The target is the bacterial endoribonuclease VapD 2.

Target sequence: MYAILFELDTNCLNDNYEGNTYHNSYKLVNDFMIENGFTWKQGSVYFGGANIDAVTCVLVVQKLSKKYPWFSTCVKDVRMLRIEENNDLLPAIS

Starting binder sequence: SLFMRKLKGALYKVAKSVAEFADENATEKEIDKLYNKLAKVADKLEADGSKKGQELAKREFRKILMGVSDDKKVQGLVSVLTAALASIIDEHYQ

Every structure and binding outcome described here comes from computation, not from experiment.

## Round 1: A84->G

The starting binder is the first reference, the best design so far against which an edit is judged. Its A84, in helix 4, rests against target A54 and V55. What does A84->G do?

Prediction: The modelled interaction gets weaker. G84 only grazes those two residues, although binder K6 now meets target D53 and binder L77 meets target Q62. The alanine methyl probably fills a small space, and glycine may also make the helix less stable.

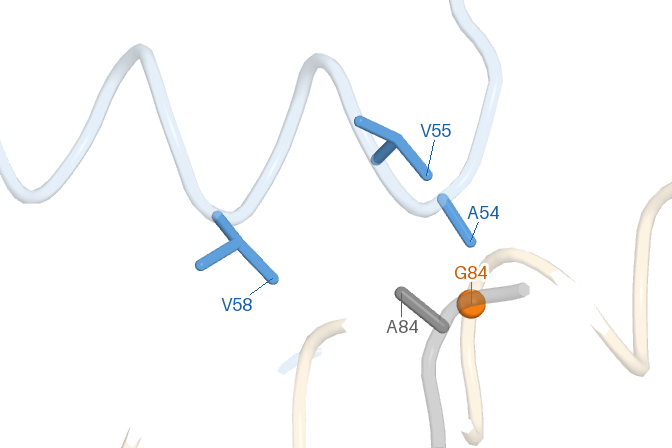
A84->G, with the old side chain in gray, the new residue in orange and target A54, V55 and V58 in blue. The close-ups each come from a single predicted structure, whose polar contacts are dashed; a bond that most other predictions lack is treated as absent in the text.

## Round 2: K13->V

Binder K13, in helix 1, lies against target L59. How does K13->V, a short, branched, nonpolar replacement, compare?

Prediction: The edit is disfavored by the calculation. V13 still contacts target L59, and binder L77 picks up target Q62, so the contacts do not explain the result. Valine's poor fit to helices may contribute.

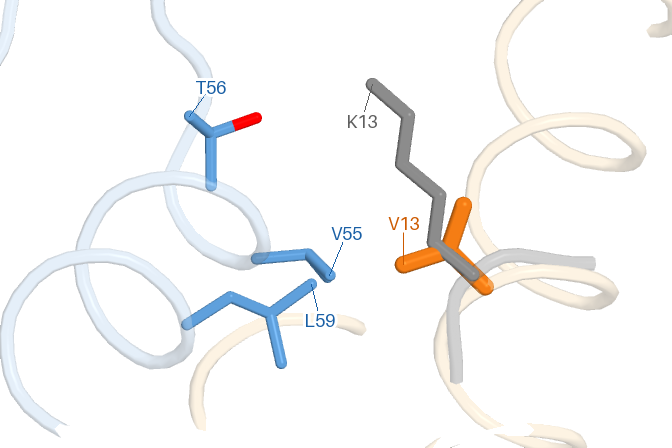
K13->V beside target V55, T56 and L59.

## Round 3: D32->K

Binder D32 sits in helix 2 and has no consistent contact with the target. Does reversing its charge with D32->K matter?

Prediction: Predicted affinity is about the same, and the reference keeps D32. The lysine does not engage the target either, which probably explains why either charge is tolerated.

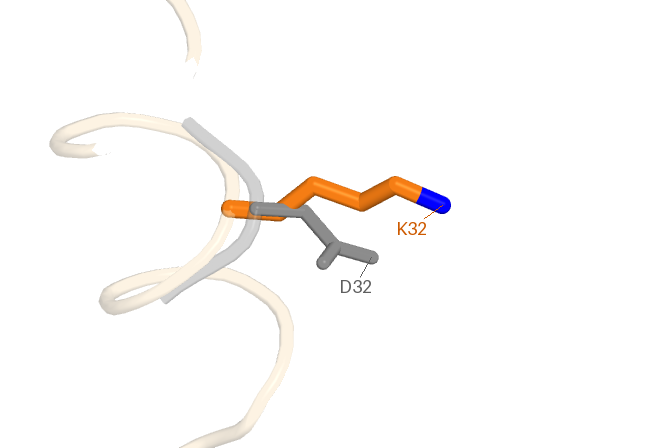
D32->K, with no target residue near enough to be drawn.

## Round 4: K6->R

In helix 1, binder K6 just brushes target D53. What follows from K6->R, which keeps the positive charge?

Prediction: The calculation has no real preference, so K6 stays. Arginine can pair well with aspartate, but R6 makes the same marginal contact with target D53, apparently from the fringe of the interface.

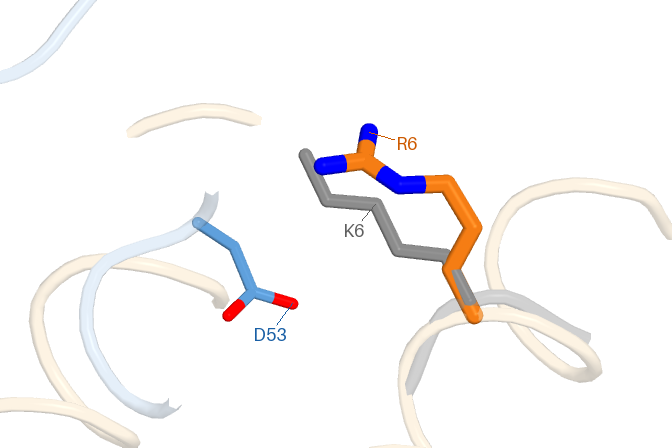
K6->R near target D53.

## Round 5: F21->E

Binder F21, also in helix 1, makes only glancing contact with target Q62. What happens when F21->E trades the aromatic ring for a carboxylate?

Prediction: Predicted affinity is higher, and this variant becomes the reference. E21 forms a hydrogen bond with target Q62 and a salt bridge with target K66. Binder L77 also settles against target Q62, while at target L59 binder L81 gains packing and binder K13 loses it. The likely reason for the gain is that an acid complements this polar, positively charged patch, where the ring had little to offer.

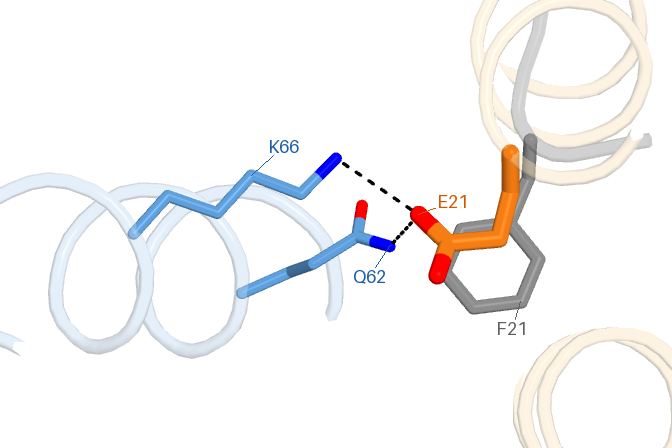
F21->E with target Q62 and K66.

## Round 6: K13->H and A84->Q

In the new reference, binder K13 lightly touches target T56 and L59, while binder A84 nestles against target A54 and V55. How do K13->H and A84->Q fare together?

Prediction: The pair brings a large predicted loss and is dropped. The binder can no longer be placed reliably, so there are no new contacts to read. Glutamine may be too big for the space around position 84, but its effect cannot be separated from that of the histidine.

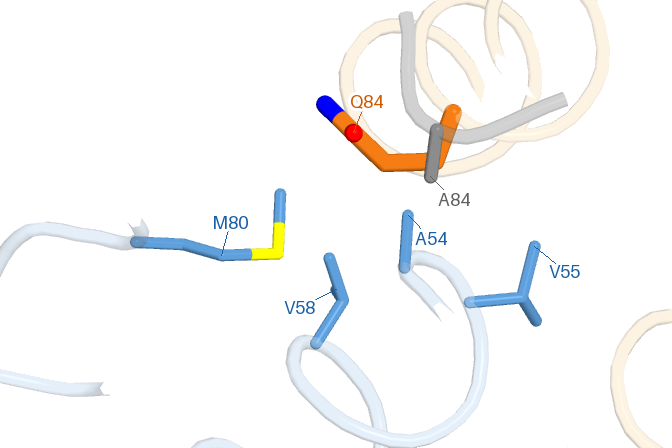
A84->Q among target A54, V55, V58 and M80.

## Round 7: A84->G and E91->Q

Binder A84 contacts target A54 and V55, and binder E91, near the end of helix 4, lies against target R82. What is the result of combining A84->G with E91->Q?

Prediction: The combination is predicted to impair binding, and neither edit is kept. Q91 retains the contact with target R82 and hydrogen bonds to target Y2, but G84 hardly reaches its two neighbors. Since A84->G was disfavored alone in round 1, the glycine could be enough to explain this.

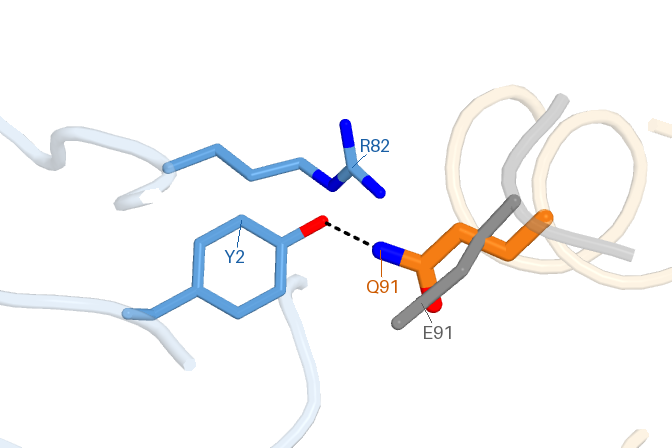
E91->Q next to target Y2 and R82.

## Round 8: I88->K

Binder I88, in helix 4, leans on target D53 and V55. What does a positive charge do here, through I88->K?

Prediction: Predicted affinity is lower, so I88 remains. K88 forms a salt bridge with target D53 but gives up the packing against target V55, as does binder V14. A probably exposed charge pair seems a poor exchange for nonpolar cover over that valine.

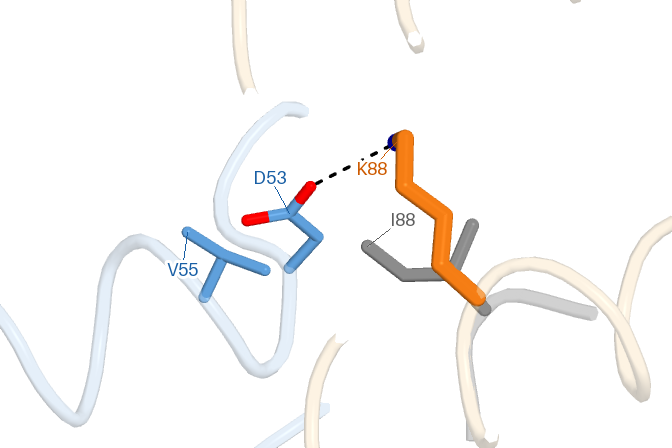
I88->K beside target D53 and V55.

## Round 9: I88->Y

The reference still has I88 against target D53 and V55. How does the site respond to an aromatic ring, with I88->Y?

Prediction: The edit is strongly disfavored by the calculation and is set aside. No dependable bound arrangement emerges. One plausible reading is that the long, rigid tyrosine cannot fit where the more compact isoleucine does.

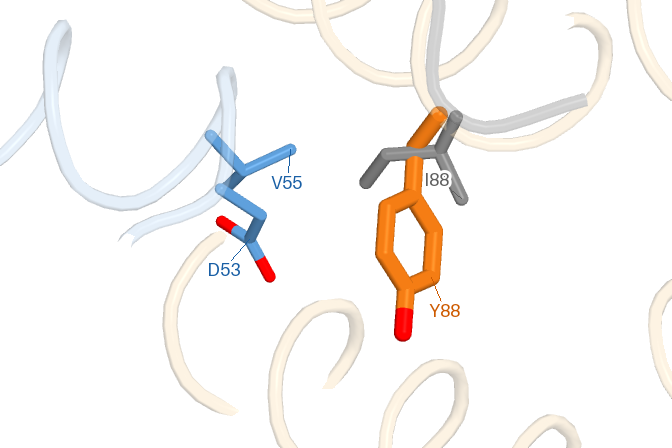
I88->Y with target D53 and V55.

## Round 10: E21->F and L77->F

Binder E21 hydrogen bonds to target Q62 and pairs with target K66, while binder L77, in helix 4, rests on the same Q62. What comes of E21->F together with L77->F?

Prediction: The modelled interaction is about as strong as before, and the reference stands. F21 loses both polar links and only skims target Q62, while F77 keeps contact with it. Binder S17 loses its hydrogen bond to target Q62, and binder L81 parts from target L59. Given round 5, the larger F77 may be offsetting the removal of E21, though it is not tested alone and the contacts show no clear compensation.

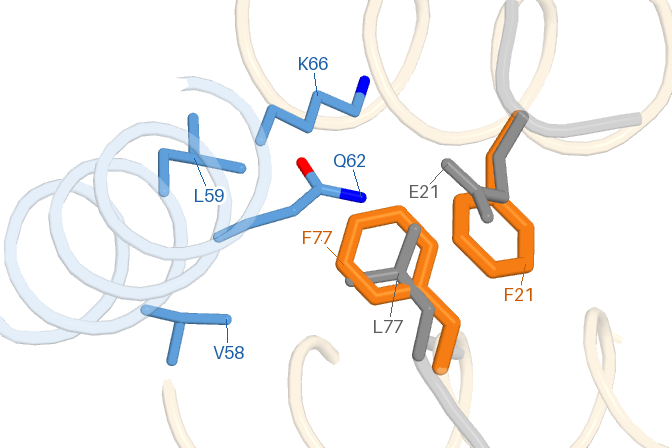
E21->F and L77->F with target V58, L59, Q62 and K66.

## Round 11: A84->Y

The methyl group of binder A84 sits against target A54 and V55. What if A84->Y offers them a much larger surface?

Prediction: Predicted affinity is far lower, and alanine stays. The model yields no trustworthy placement of the binder. Helix 4 probably passes so close to the target here that a ring would force the two apart.

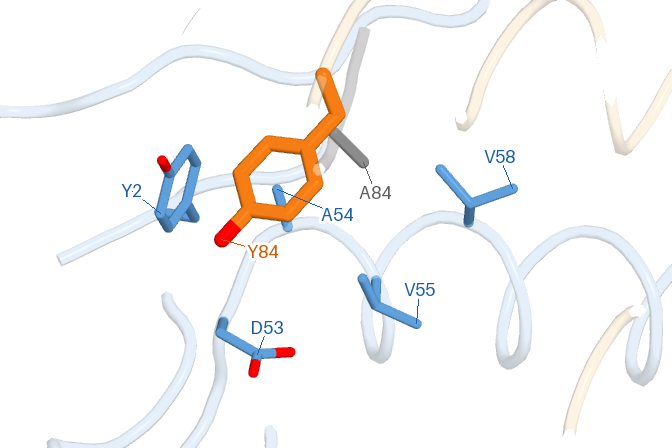
A84->Y among target Y2, D53, A54, V55 and V58.

## Round 12: V14->Y and E21->Q

In helix 1, binder V14 touches target V55, and binder E21 bonds with target Q62 and K66. How does the design respond to V14->Y plus E21->Q?

Prediction: The modelled interaction gets much weaker, and both edits are discarded. With the bound geometry uncertain, the cause can only be inferred. Tyrosine may crowd target V55, and neutral glutamine cannot form the salt bridge to target K66. Either or both could be responsible.

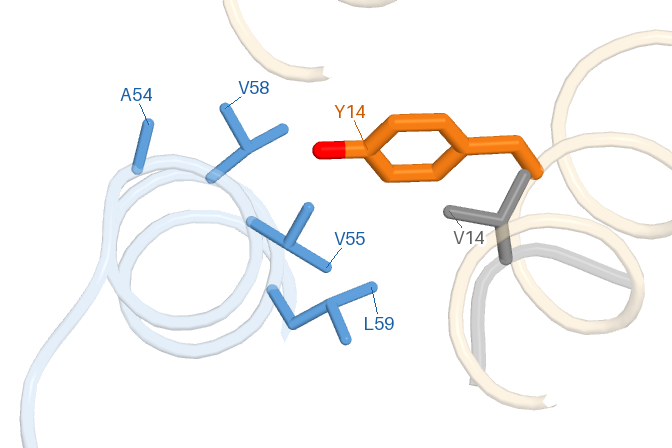
V14->Y near target A54, V55, V58 and L59.

## Round 13: K6->A

Binder K6 has only a faint contact with target D53. What is the effect of removing its charge and most of its length with K6->A?

Prediction: There is no clear predicted gain or loss, and the reference is unchanged. A6 has no lasting contact with the target. Together with round 4, this suggests that position 6 contributes little.

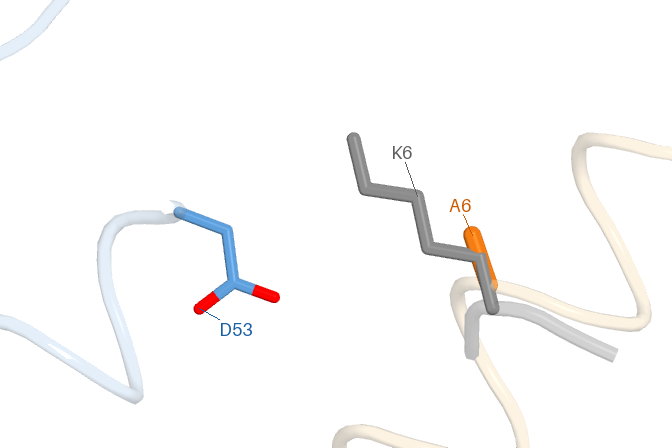
K6->A with target D53.

## Round 14: V80->A

Binder V80, in helix 4, presses against target V58. What happens when V80->A shortens this nonpolar side chain?

Prediction: The edit is favored by the calculation and joins E21 in the reference. A80 still contacts target V58, so the contacts alone do not account for the gain. Alanine suits a helix better than valine does, and its smaller size may let helix 4 sit more comfortably on the target.

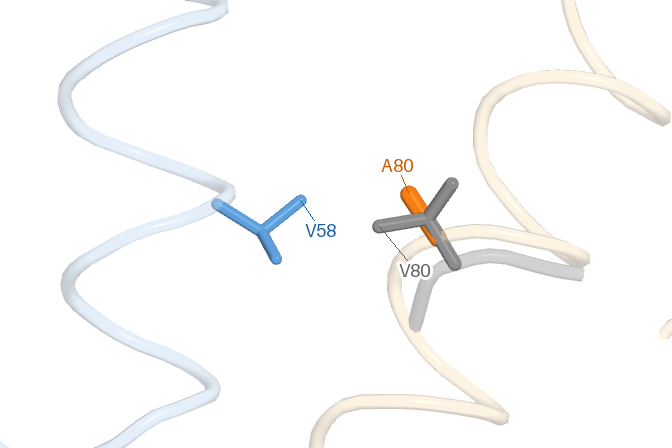
V80->A beside target V58.

## Round 15: A84->M

One turn along from the new A80, binder A84 still meets target A54 and V55. How does a long but flexible nonpolar side chain fare, with A84->M?

Prediction: This is predicted to impair binding severely, and A84 is retained. The complex has no convincing modelled arrangement. As with tyrosine, and with glutamine in its paired edit, excess size is the likely problem. Glycine, at the other extreme, appears to be too small.

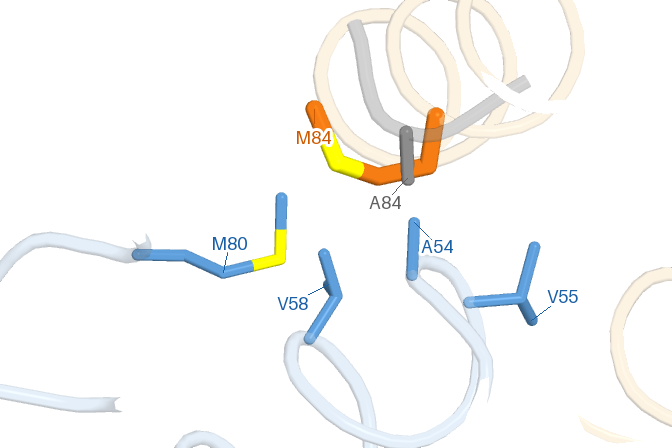
A84->M among target A54, V55, V58 and M80.

## Round 16: K13->M and I88->K

Binder K13 now skims target V55, T56 and L59, and binder I88 lies against target D53 and V55. What do K13->M and I88->K do in combination?

Prediction: The result is a predicted loss, and neither edit carries forward. M13 only brushes target L59, while K88 again trades packing on target V55 for a salt bridge to target D53. Round 8 suggests that the lysine could account for the outcome, leaving the effect of methionine unresolved.

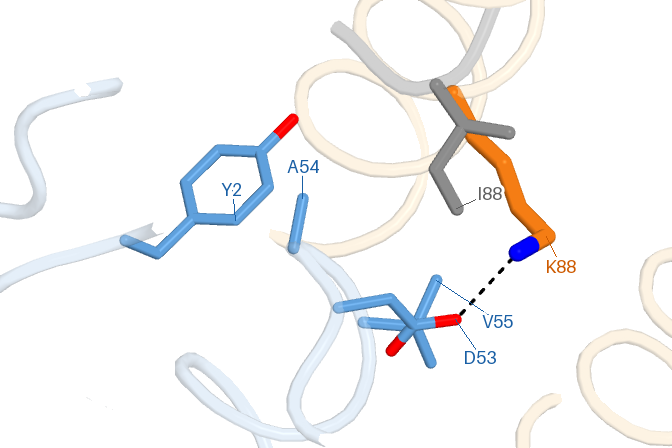
I88->K with target Y2, D53, A54 and V55.

## Round 17: L81->K

Binder L81, in helix 4, sits across target V58 and L59. What does L81->K, with its longer chain and charged tip, change?

Prediction: Predicted affinity is much lower, so leucine stays. K81 keeps contact with target L59 and hydrogen bonds to target Q62, but leaves target V58. Binder A84 now reaches that valine, and binder L77 gains a backbone hydrogen bond to target Q62. Meanwhile binder E21 loses its links to both target Q62 and K66. The new contacts probably cannot repay the cost of putting a charge in a nonpolar patch and disrupting E21.

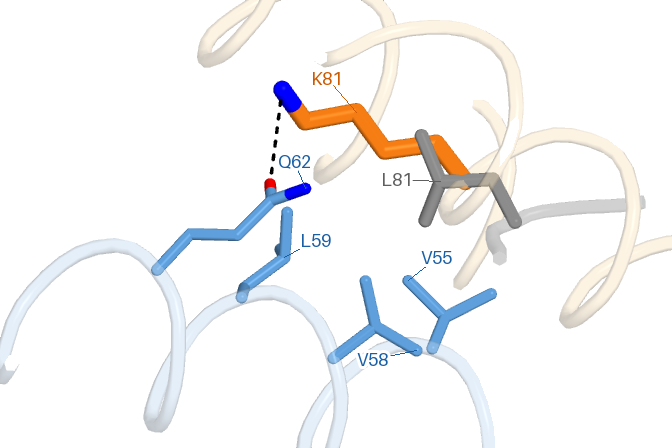
L81->K near target V55, V58, L59 and Q62.

## Round 18: V78->A and E91->K

In helix 4, binder V78 has no regular target contact, while binder E91 hydrogen bonds to target Y2 and rests against target R82. Where do V78->A and E91->K lead?

Prediction: The pair is predicted to improve binding, and both edits enter the reference. A78 stays off the target, and K91 lies against target Y2 and R82 without the hydrogen bond. The contacts give no clear reason, especially as lysine brings a positive charge near an arginine. Alanine may steady the helix, or the lysine's hydrocarbon stem may fit well on the tyrosine, but neither edit can be credited alone.

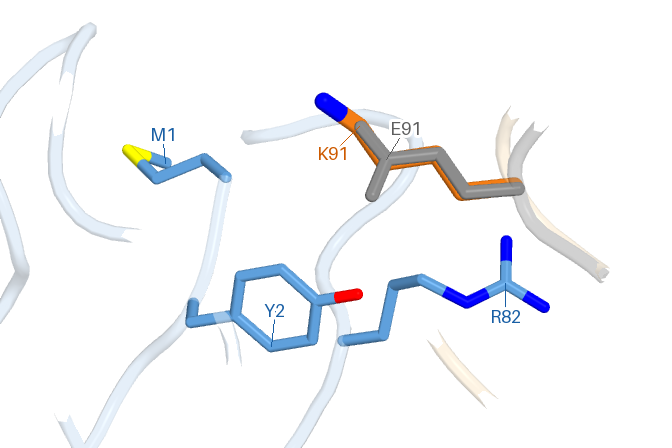
E91->K beside target M1, Y2 and R82.

## The final design

The best design overall is the reference after round 18. It carries F21->E, V78->A, V80->A and E91->K. Its predicted affinity is far higher than that of the starting binder, and its interface is modelled with confidence.

Final binder sequence: SLFMRKLKGALYKVAKSVAEEADENATEKEIDKLYNKLAKVADKLEADGSKKGQELAKREFRKILMGVSDDKKVQGLASALTAALASIIDKHYQ

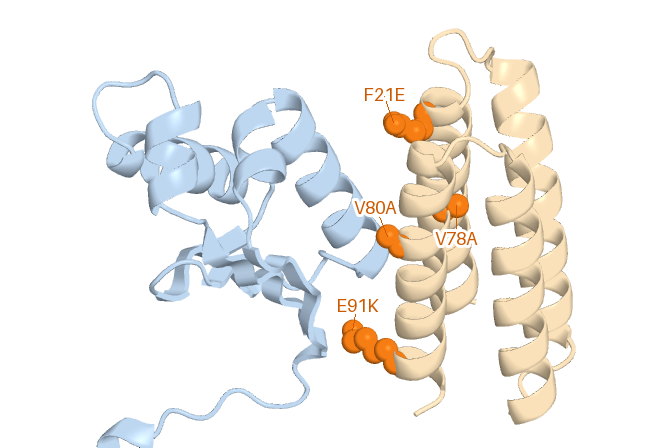
The whole final complex, with the target in pale blue, the binder in pale orange and side chains that differ from the start as orange spheres.

## What this target wants from a binder

The predictions favor a close nonpolar fit over target A54, V55, V58 and L59. Binder A10, V14, A84, L85 and I88 surround target V55, binder A80 meets target V58, and binder L81 spans target V58 and L59. Size matters along with chemistry: among the residues tried, the calculation prefers alanine at binder positions 80 and 84, leucine at 81 and isoleucine at 88.

Around that core, the predictions favor an acid at binder position 21 to engage target Q62 and K66, with binder L77 also resting on Q62. At the other end, binder S87 hydrogen bonds to target Y2, and binder K91 contacts target Y2 and R82, though the support for K91 comes only in combination with A78. Binder positions 6 and 32 appear indifferent to the edits tried.

In the binder, the predictions argue against glycine or bulky side chains at 84, tyrosine at 88 and valine at 13, and less directly against tyrosine at 14. They also disfavor lysine at 81 or 88, where a new hydrogen bond or salt bridge comes at the expense of nonpolar packing.